Engineer: The target is a response regulator receiver protein from Pirellulaceae: MTNRLTIAVIDNDESIRTALRRLLQASGYSVTTFASAEAFLQETVADGPDCLLLDMRLGGTTGLQLQQILLNADRSIPTVFLTSQQDHLSRQSAMQAGAFDVLRKPIDAEILLDSIHHALNHT

The starting binder is a nanobody, numbered sequentially along its chain: EVQLLESGGGLVQPGGSLRLSCAASGRTFNIRLMAWFRQAPGKERELVSEIWINGDIYYADSVKGRFTISRDNSKNTLYLQMNSLKPEDTAVYYCNAYVWEDRTTKGYWGQGTLVTVSS

The two are predicted to dock like this:
């Protein structure tokens, strides 16, 4: 039985979700997208995603808050944060929250896919 | 776990140079980010510079053009070349690393090395 690895994308921008879905599906991943952290948290699945692409700036529950929620529930997921170029303090905070990587927008496809590959293959 | 050991601090005249080193040992395979922080007397610790595994580098405005961060991955050693030093650069300099382990990122700190810039 062949299982594709699943990437969840959380970003409030529909065009970003659509672009990332297309890129990641073309690269062989199963992809789910969510407009908010709340929408992600409401989905109850036995097997969560293998990697999370998480916008730092979400309305309502922020990306950092979502990471803390997952950590407190013992549900840590390898996470790559997506952030603006001017957020160096936010990049440090994301790493303190346990993120695998923090990438600046606009997102370079080769850099993103490489980060996801390493997040999924490091033990 | 990772251990960080800073060296290279000391007393230097204004305008002088120092090179700090931070040797990482232990389970260093998955170091994702290394950084230099500093803490001057009576002040909060501040980020000086950082270097990410993908090569991205950041410098605080106060050190841009004077300090250069670099990393030797084969030796797991972080460097900070400090040129044109000013009295305002006097501080304890700390090495920091974030390491991917056990499906999360854990942060580690060194004990610090003192840099004093004084005439």
């Amino acid at each position: 039985m062949t299982n594709r690895l699943t990437i969840a994308v959380i970003d409030n921008d529909e065009s970003i979700r659509t672009a990332l879905r297309r890129l990641l599906q073309a690269s062989g991943y199963s992809v789910t997208t969510f407009a908010s952290a709340e929408a992600f948290l409401q989905e109850t699945v036995a097997d969560g995603p293998d990697c999370l692409l998480l916008d730092m700036r979400l309305g309502g529950t922020t990306g950092l808050q979502l990471q803390q929620i997952l950590l407190n529930a013992d549900r840590s997921i390898p996470t790559v944060f997506l952030t603006s170029q001017q957020d160096h303090l936010s990049r440090q905070s994301a790493m303190q929250a346990g993120a695998f990587d923090v990438l600046r927008k606009p997102i370079d496809a080769e850099i993103l896919l490489d980060s996801i590959h390493h997040a999924l293959n490091h033990t | 776990e990772v251990q960080l050991l800073e060296s290279g601090g000391g007393l230097v005249q204004p305008g002088g140079s120092l090179r700090l080193s931070c040797a990482a040992s232990g389970r260093t395979f998955n170091i994702r980010l290394m950084a230099w922080f500093r803490q001057a007397p009576g002040k909060e610790r501040e980020l000086v510079s950082e270097i990410w595994i993908n090569g991205d580098i950041y410098y605080a405005d106060s050190v841009k053009g004077r300090f250069t961060i670099s990393r030797d991955n084969s030796k797991n050693t972080l460097y900070l070349q400090m040129n044109s030093l000013k009295p305002e650069d006097t501080a304890v300099y700390y090495c920091n690393a974030y390491v991917w382990e056990d499906r999360t990122t854990k942060g580690y700190w060194g004990q610090g090395t003192l840099v004093t810039v004084s005439s």

Where do they meet?

Analyst: Around the target's helical Arg91, Gln92, Met95 and Gln96, the loop from Gly98 to Phe100, and the strand beginning at Asp101. All three binder CDRs take part. Every structure and outcome here is computed, and no binder has been made or tested.

Engineer: What's the binding outcome of Y98L/T105L, both in CDR3?

Analyst: A large predicted reduction. In the parent, our best design so far, Tyr98 lies against target Met95 and hydrogen-bonds to Gln96, while Thr105 bonds to the backbone of target Gly98 and Ala99. The leucine design has no reliable placement, and neither substitution can be singled out.

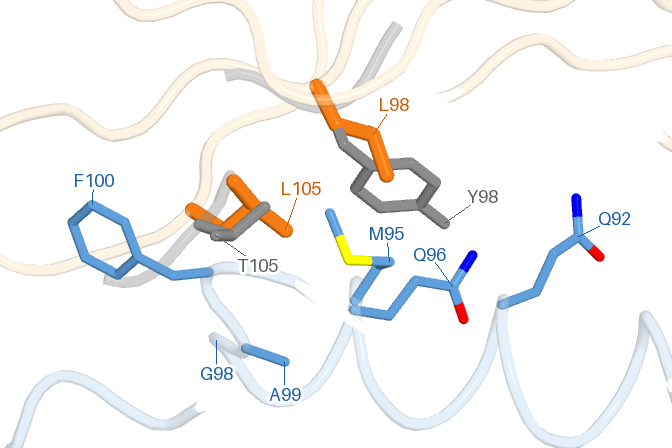
Y98L/T105L near target Met95, Gln96, Gly98 and Ala99, with old side chains gray, new ones orange and target residues blue. Only one of the repeated predictions is pictured each time, with dashes for its possible hydrogen bonds; only those that persist from model to model count as bonds in the text.

Engineer: Does Y58F/Y98W make this a weaker binder?

Analyst: Not weaker, just about equivalent in the prediction. In CDR2, Phe58 keeps tyrosine's contact with target His88. Trp98 still covers target Met95 and Gln96, but hydrogen-bonds to Gln92 instead of Gln96. Binder Leu33 and Thr105 lose some contact, so gains and losses may cancel.

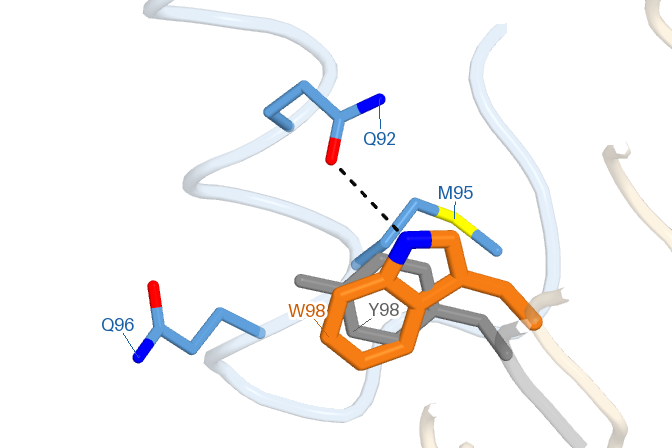
Y98W with target Gln92, Met95 and Gln96.

Engineer: Rate Y98R/R103W: helps, hurts, or neutral?

Analyst: Predicted to hurt badly. The ring over target Met95 becomes a charged chain, and CDR3's Arg103, which touches target Pro78, becomes a bulky ring. No dependable binding position emerges, so the cause stays unclear.

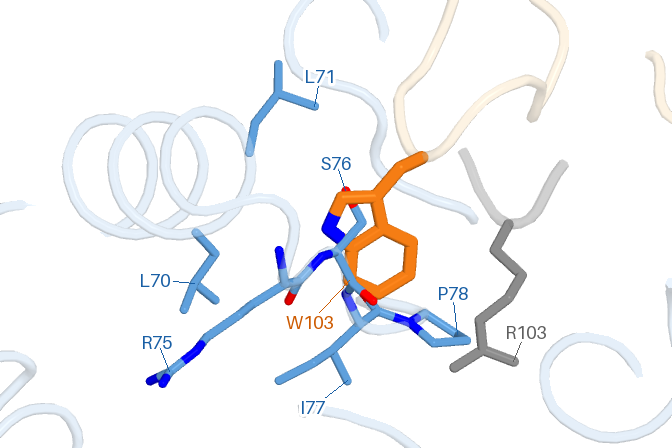
R103W laid onto the parent's pose, near target Ser76, Ile77 and Pro78.

Engineer: What comes of N54H in CDR2?

Analyst: A predicted improvement. Asn54 makes no lasting contact, whereas His54 hydrogen-bonds to target Asp101 and the backbone of Val102. Engaging that strand from a previously idle position plausibly helps. This becomes the parent.

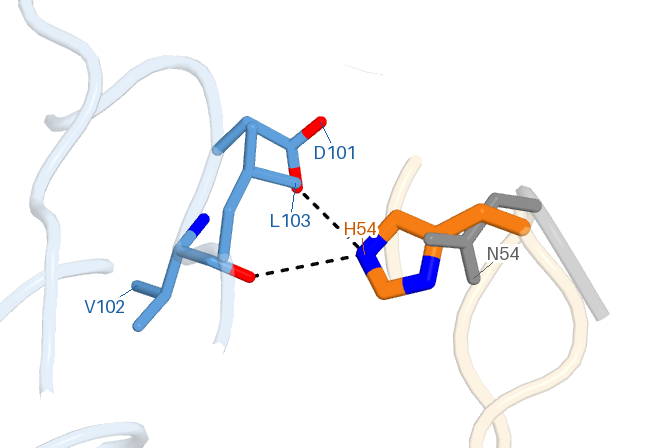
N54H beside target Asp101, Val102 and Leu103.

Engineer: Might L33P/D56Y weaken binding?

Analyst: Yes, it is modelled as much weaker. In CDR1, Pro33 retains leucine's contact with target Met95. In CDR2, Asp56 forms salt bridges with target Arg91 and Arg104, while Tyr56 only touches and hydrogen-bonds to Arg91. Binder His54 and Thr105 also lose backbone bonds. The missing charge is a likely cost, though proline could strain its loop.

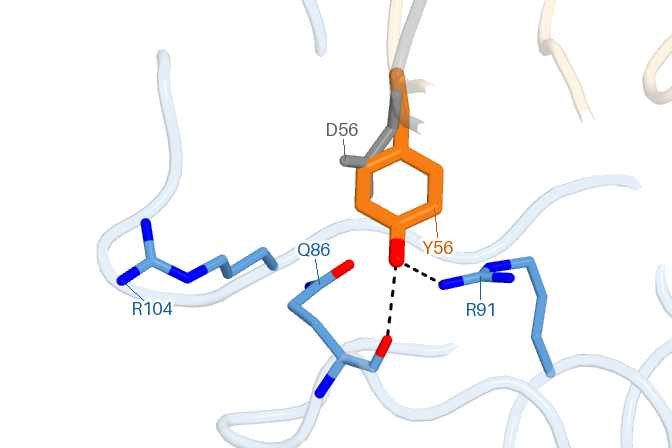
D56Y with target Arg91 and Arg104.

Engineer: How would you rate Y98R/R103K?

Analyst: It hurts greatly in the prediction. Arg98 only grazes target Gln92 and Gln96, giving up tyrosine's hold on Met95. Lys103 merely brushes target Ser76, where arginine rests on Pro78 and Thr123. Either loss could matter.

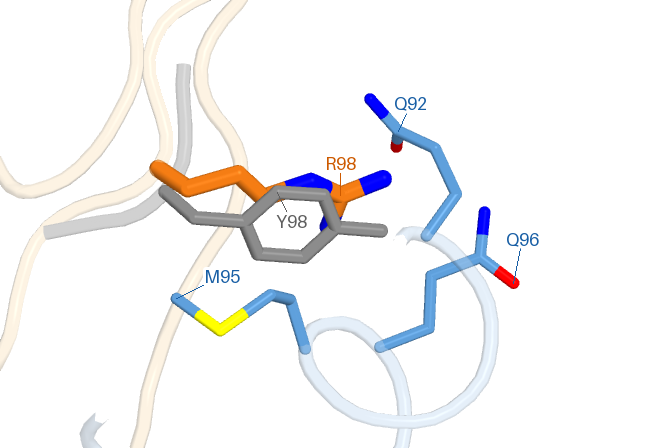
Y98R near target Gln92, Met95 and Gln96.

Engineer: What's the outcome of T105Y alone?

Analyst: A large computed reduction. Thr105 nestles against target Gly98 and bonds to that loop's backbone, but with tyrosine the binder finds no convincing placement. This close approach probably leaves little room, which would also fit the earlier leucine design.

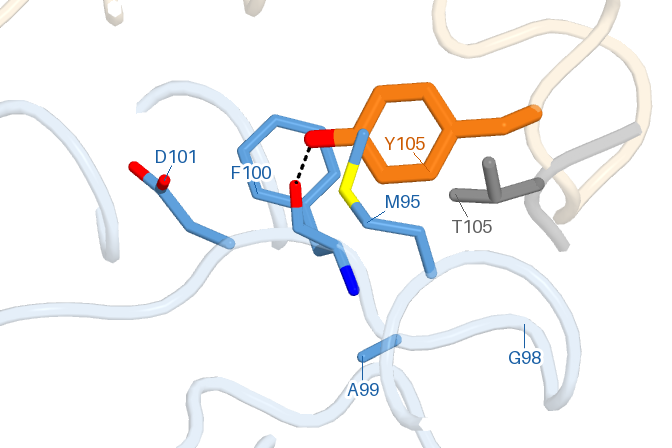
T105Y by target Met95, Gly98 and Ala99.

Engineer: Is E50L/H54F a weaker binder?

Analyst: Yes, far weaker by prediction, with no trustworthy pose. In CDR2, Glu50 hydrogen-bonds to target Gln92, and His54 to Asp101 and Val102. Neither replacement side chain can make those bonds, but their separate effects are unknown.

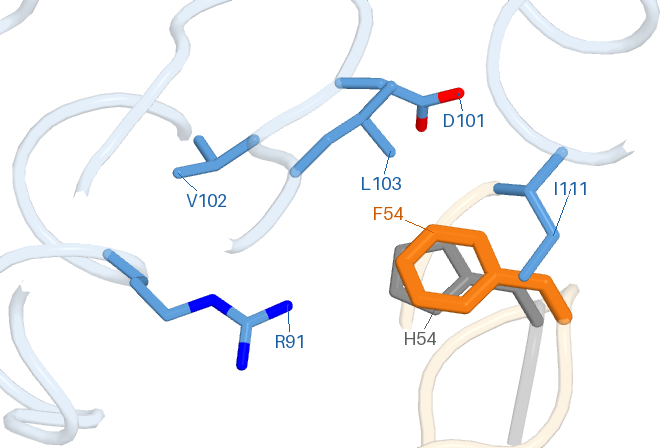
H54F near target Asp101, Val102, Leu103 and Ile111.

Engineer: Does F29N/T104E help, hurt, or neither?

Analyst: It is predicted to be neutral. Position 29 in CDR1 has no persistent contact either way. In CDR3, Thr104 just skims target Gly98, and Glu104 holds nothing steadily. Both seem peripheral, and the parent stays.

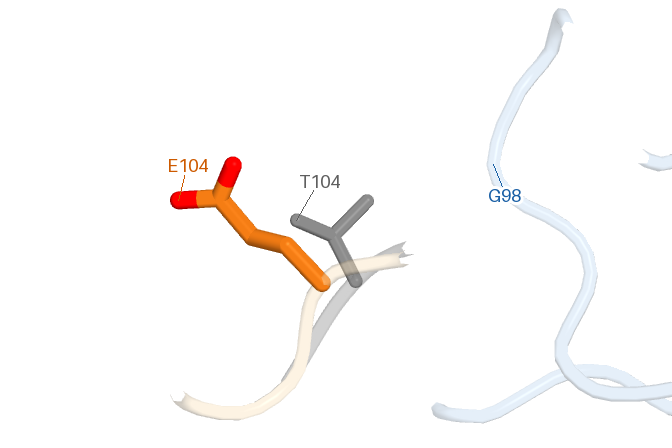
T104E near target Gly98.

Engineer: What does D56E do to binding?

Analyst: No meaningful shift is expected. Glutamate preserves the salt bridges with target Arg91 and Arg104. Binder His54 loses its bond to target Val102, while Thr105 gains contact with Met95. Charge seems to matter more than length here, and Asp56 stays.

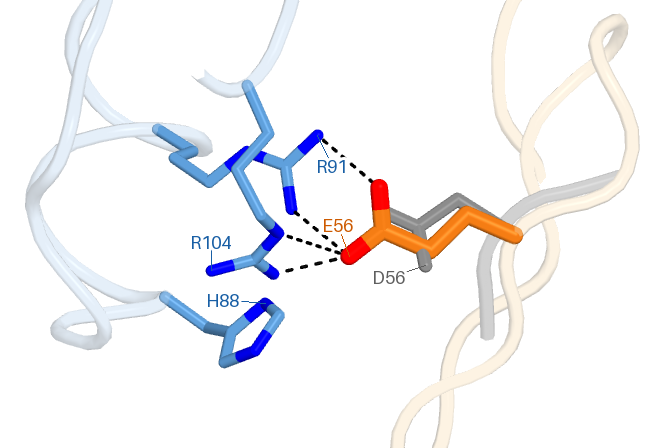
D56E with target Arg91 and Arg104.

Engineer: Would Y98W/T105S make it weaker?

Analyst: Not weaker; stronger, in fact, as modelled. Trp98 keeps target Met95 and Gln96 and adds a hydrogen bond to Gln92. Ser105 loses threonine's backbone bond to target Gly98, but still touches it, keeps the Ala99 bond and reaches Met95. Binder Trp100 gains target Ala99, though Leu33 and Tyr58 each lose a contact. A smaller residue may let the loop settle around tryptophan, but neither substitution is tried alone. Both carry forward.

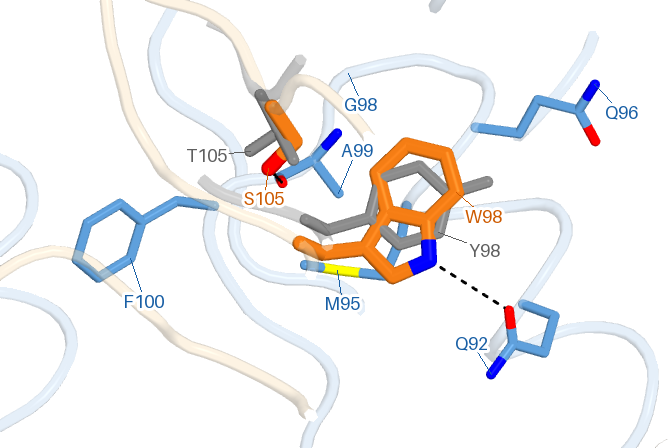
Y98W/T105S with target Gln92, Met95, Gln96, Gly98 and Ala99.

Engineer: Rate R32L, in CDR1.

Analyst: It hurts, in the prediction. Leucine keeps arginine's contact with target Phe100 and adds Met95, but forfeits the salt bridge to Asp101. Binder Trp100 and Ser105 also lose some packing. The new nonpolar contact apparently cannot replace the charge pair.

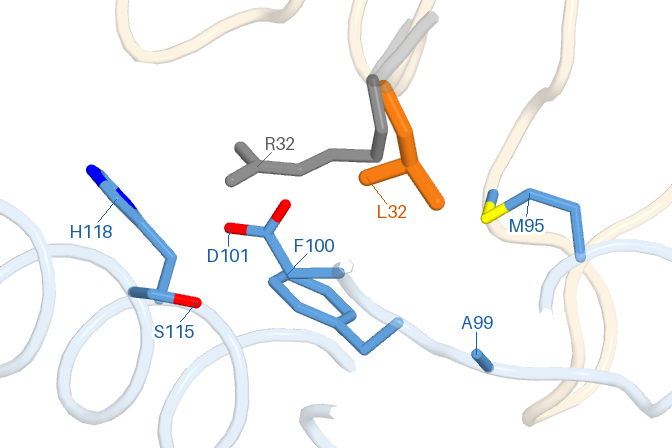
R32L with target Met95, Phe100 and Asp101.

Engineer: What's the binding outcome of E50Y/W100F?

Analyst: A steep predicted reduction. Tyr50 bonds to the backbone of target His88 instead of to Gln92, which binder Trp98 also releases. In CDR3, Phe100 keeps tryptophan's contacts with target Pro78, Ala99, Phe100 and His122, but lacks the ring NH to bond to His122's backbone. Binder His54 loses target Leu103 and Ile111. New backbone bonds elsewhere seem not to compensate, and either substitution could be responsible.

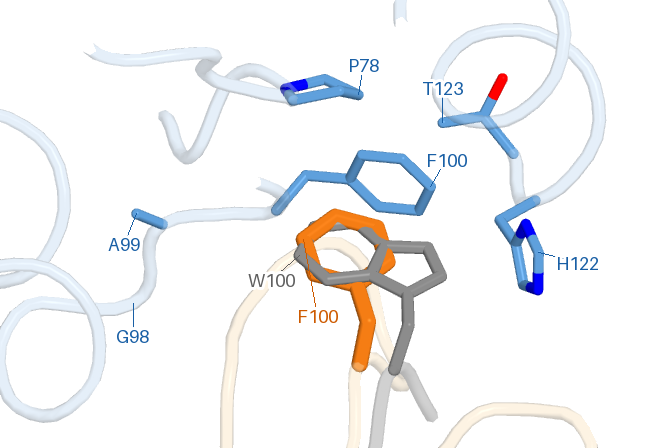
W100F among target Pro78, Ala99, Phe100 and His122.

Engineer: Does W52F/Y58S, both in CDR2, weaken it?

Analyst: No, it is predicted to be stronger. Phe52 keeps target Arg91 and Val102 but drops tryptophan's contacts with Met95 and Asp101, and binder Leu33 regains Met95. Ser58 trades tyrosine's contact with target His88 for a hydrogen bond to Arg91. Smaller side chains may fit better around that arginine, though the credit cannot be divided. This is the new parent.

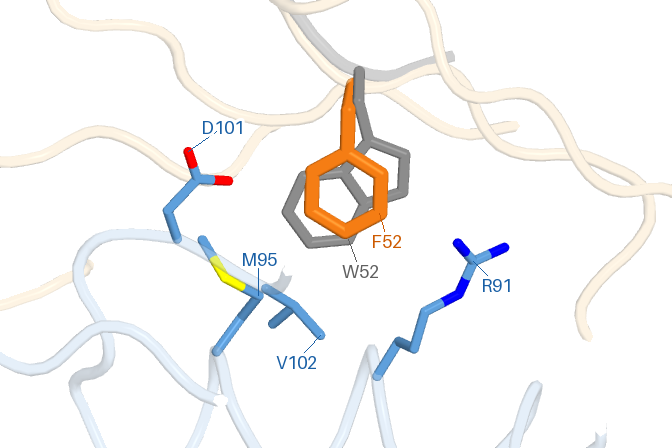
W52F with target Arg91, Met95, Asp101 and Val102.

Engineer: And H54V: helps, hurts, or neutral?

Analyst: Neutral, as computed. In this parent, His54 bonds to target Asp101 and Val102 and touches Leu103 and Ile111. Valine keeps only Ile111, so those hydrogen bonds appear dispensable here, and the contacts don't fully explain the tie. His54 stays.

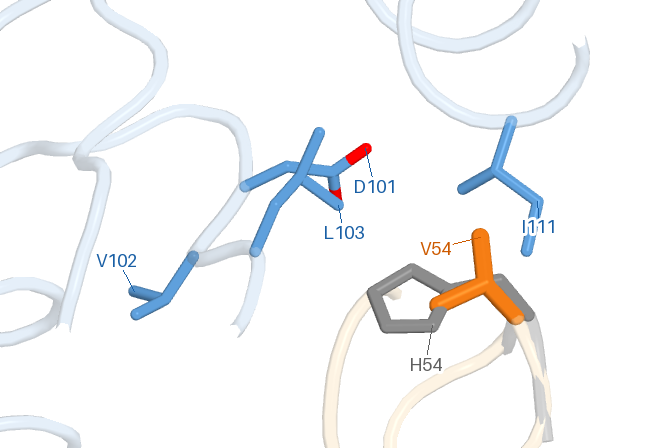
H54V near target Asp101, Val102, Leu103 and Ile111.

Engineer: Which design is best overall?

Analyst: The one carrying W52F/N54H/Y58S/Y98W/T105S, predicted to bind far better than the start, with a confidently modelled interface: EVQLLESGGGLVQPGGSLRLSCAASGRTFNIRLMAWFRQAPGKERELVSEIFIHGDISYADSVKGRFTISRDNSKNTLYLQMNSLKPEDTAVYYCNAWVWEDRTSKGYWGQGTLVTVSS

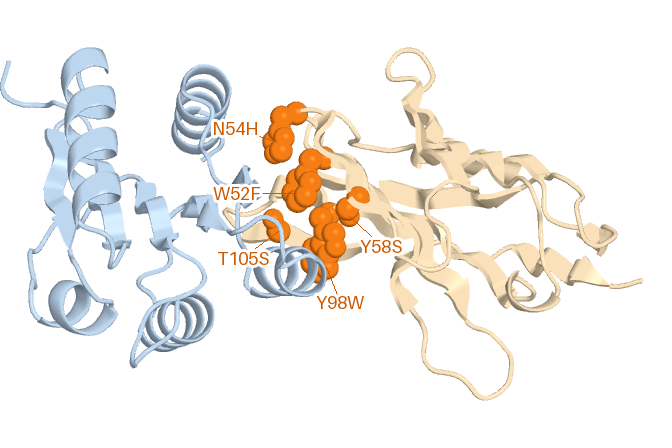
The final complex, with the target pale blue, the binder pale orange and side chains that differ from the start as orange spheres.

Engineer: What does this target want from a binder?

Analyst: The predictions favor complementary charges: binder Arg32 against target Asp101, either acid at position 56 against Arg91 and Arg104, and Glu50 by Arg91 and Gln92. They favor an aromatic at binder position 98 over target Met95 and Gln96, Trp100 beside target Phe100 and His122, and a small hydroxyl residue at 105 against the target loop. Binder Phe52 and Ser58 suit target Arg91 as a pair, and position 54 accepts histidine or valine.

The clearest things to avoid are a bulky ring at binder position 105 and losing the charge at 32. Leucine or arginine at 98, tyrosine at 56, and replacements for Glu50, Trp100 or Arg103 also look risky, though that evidence comes only from paired substitutions.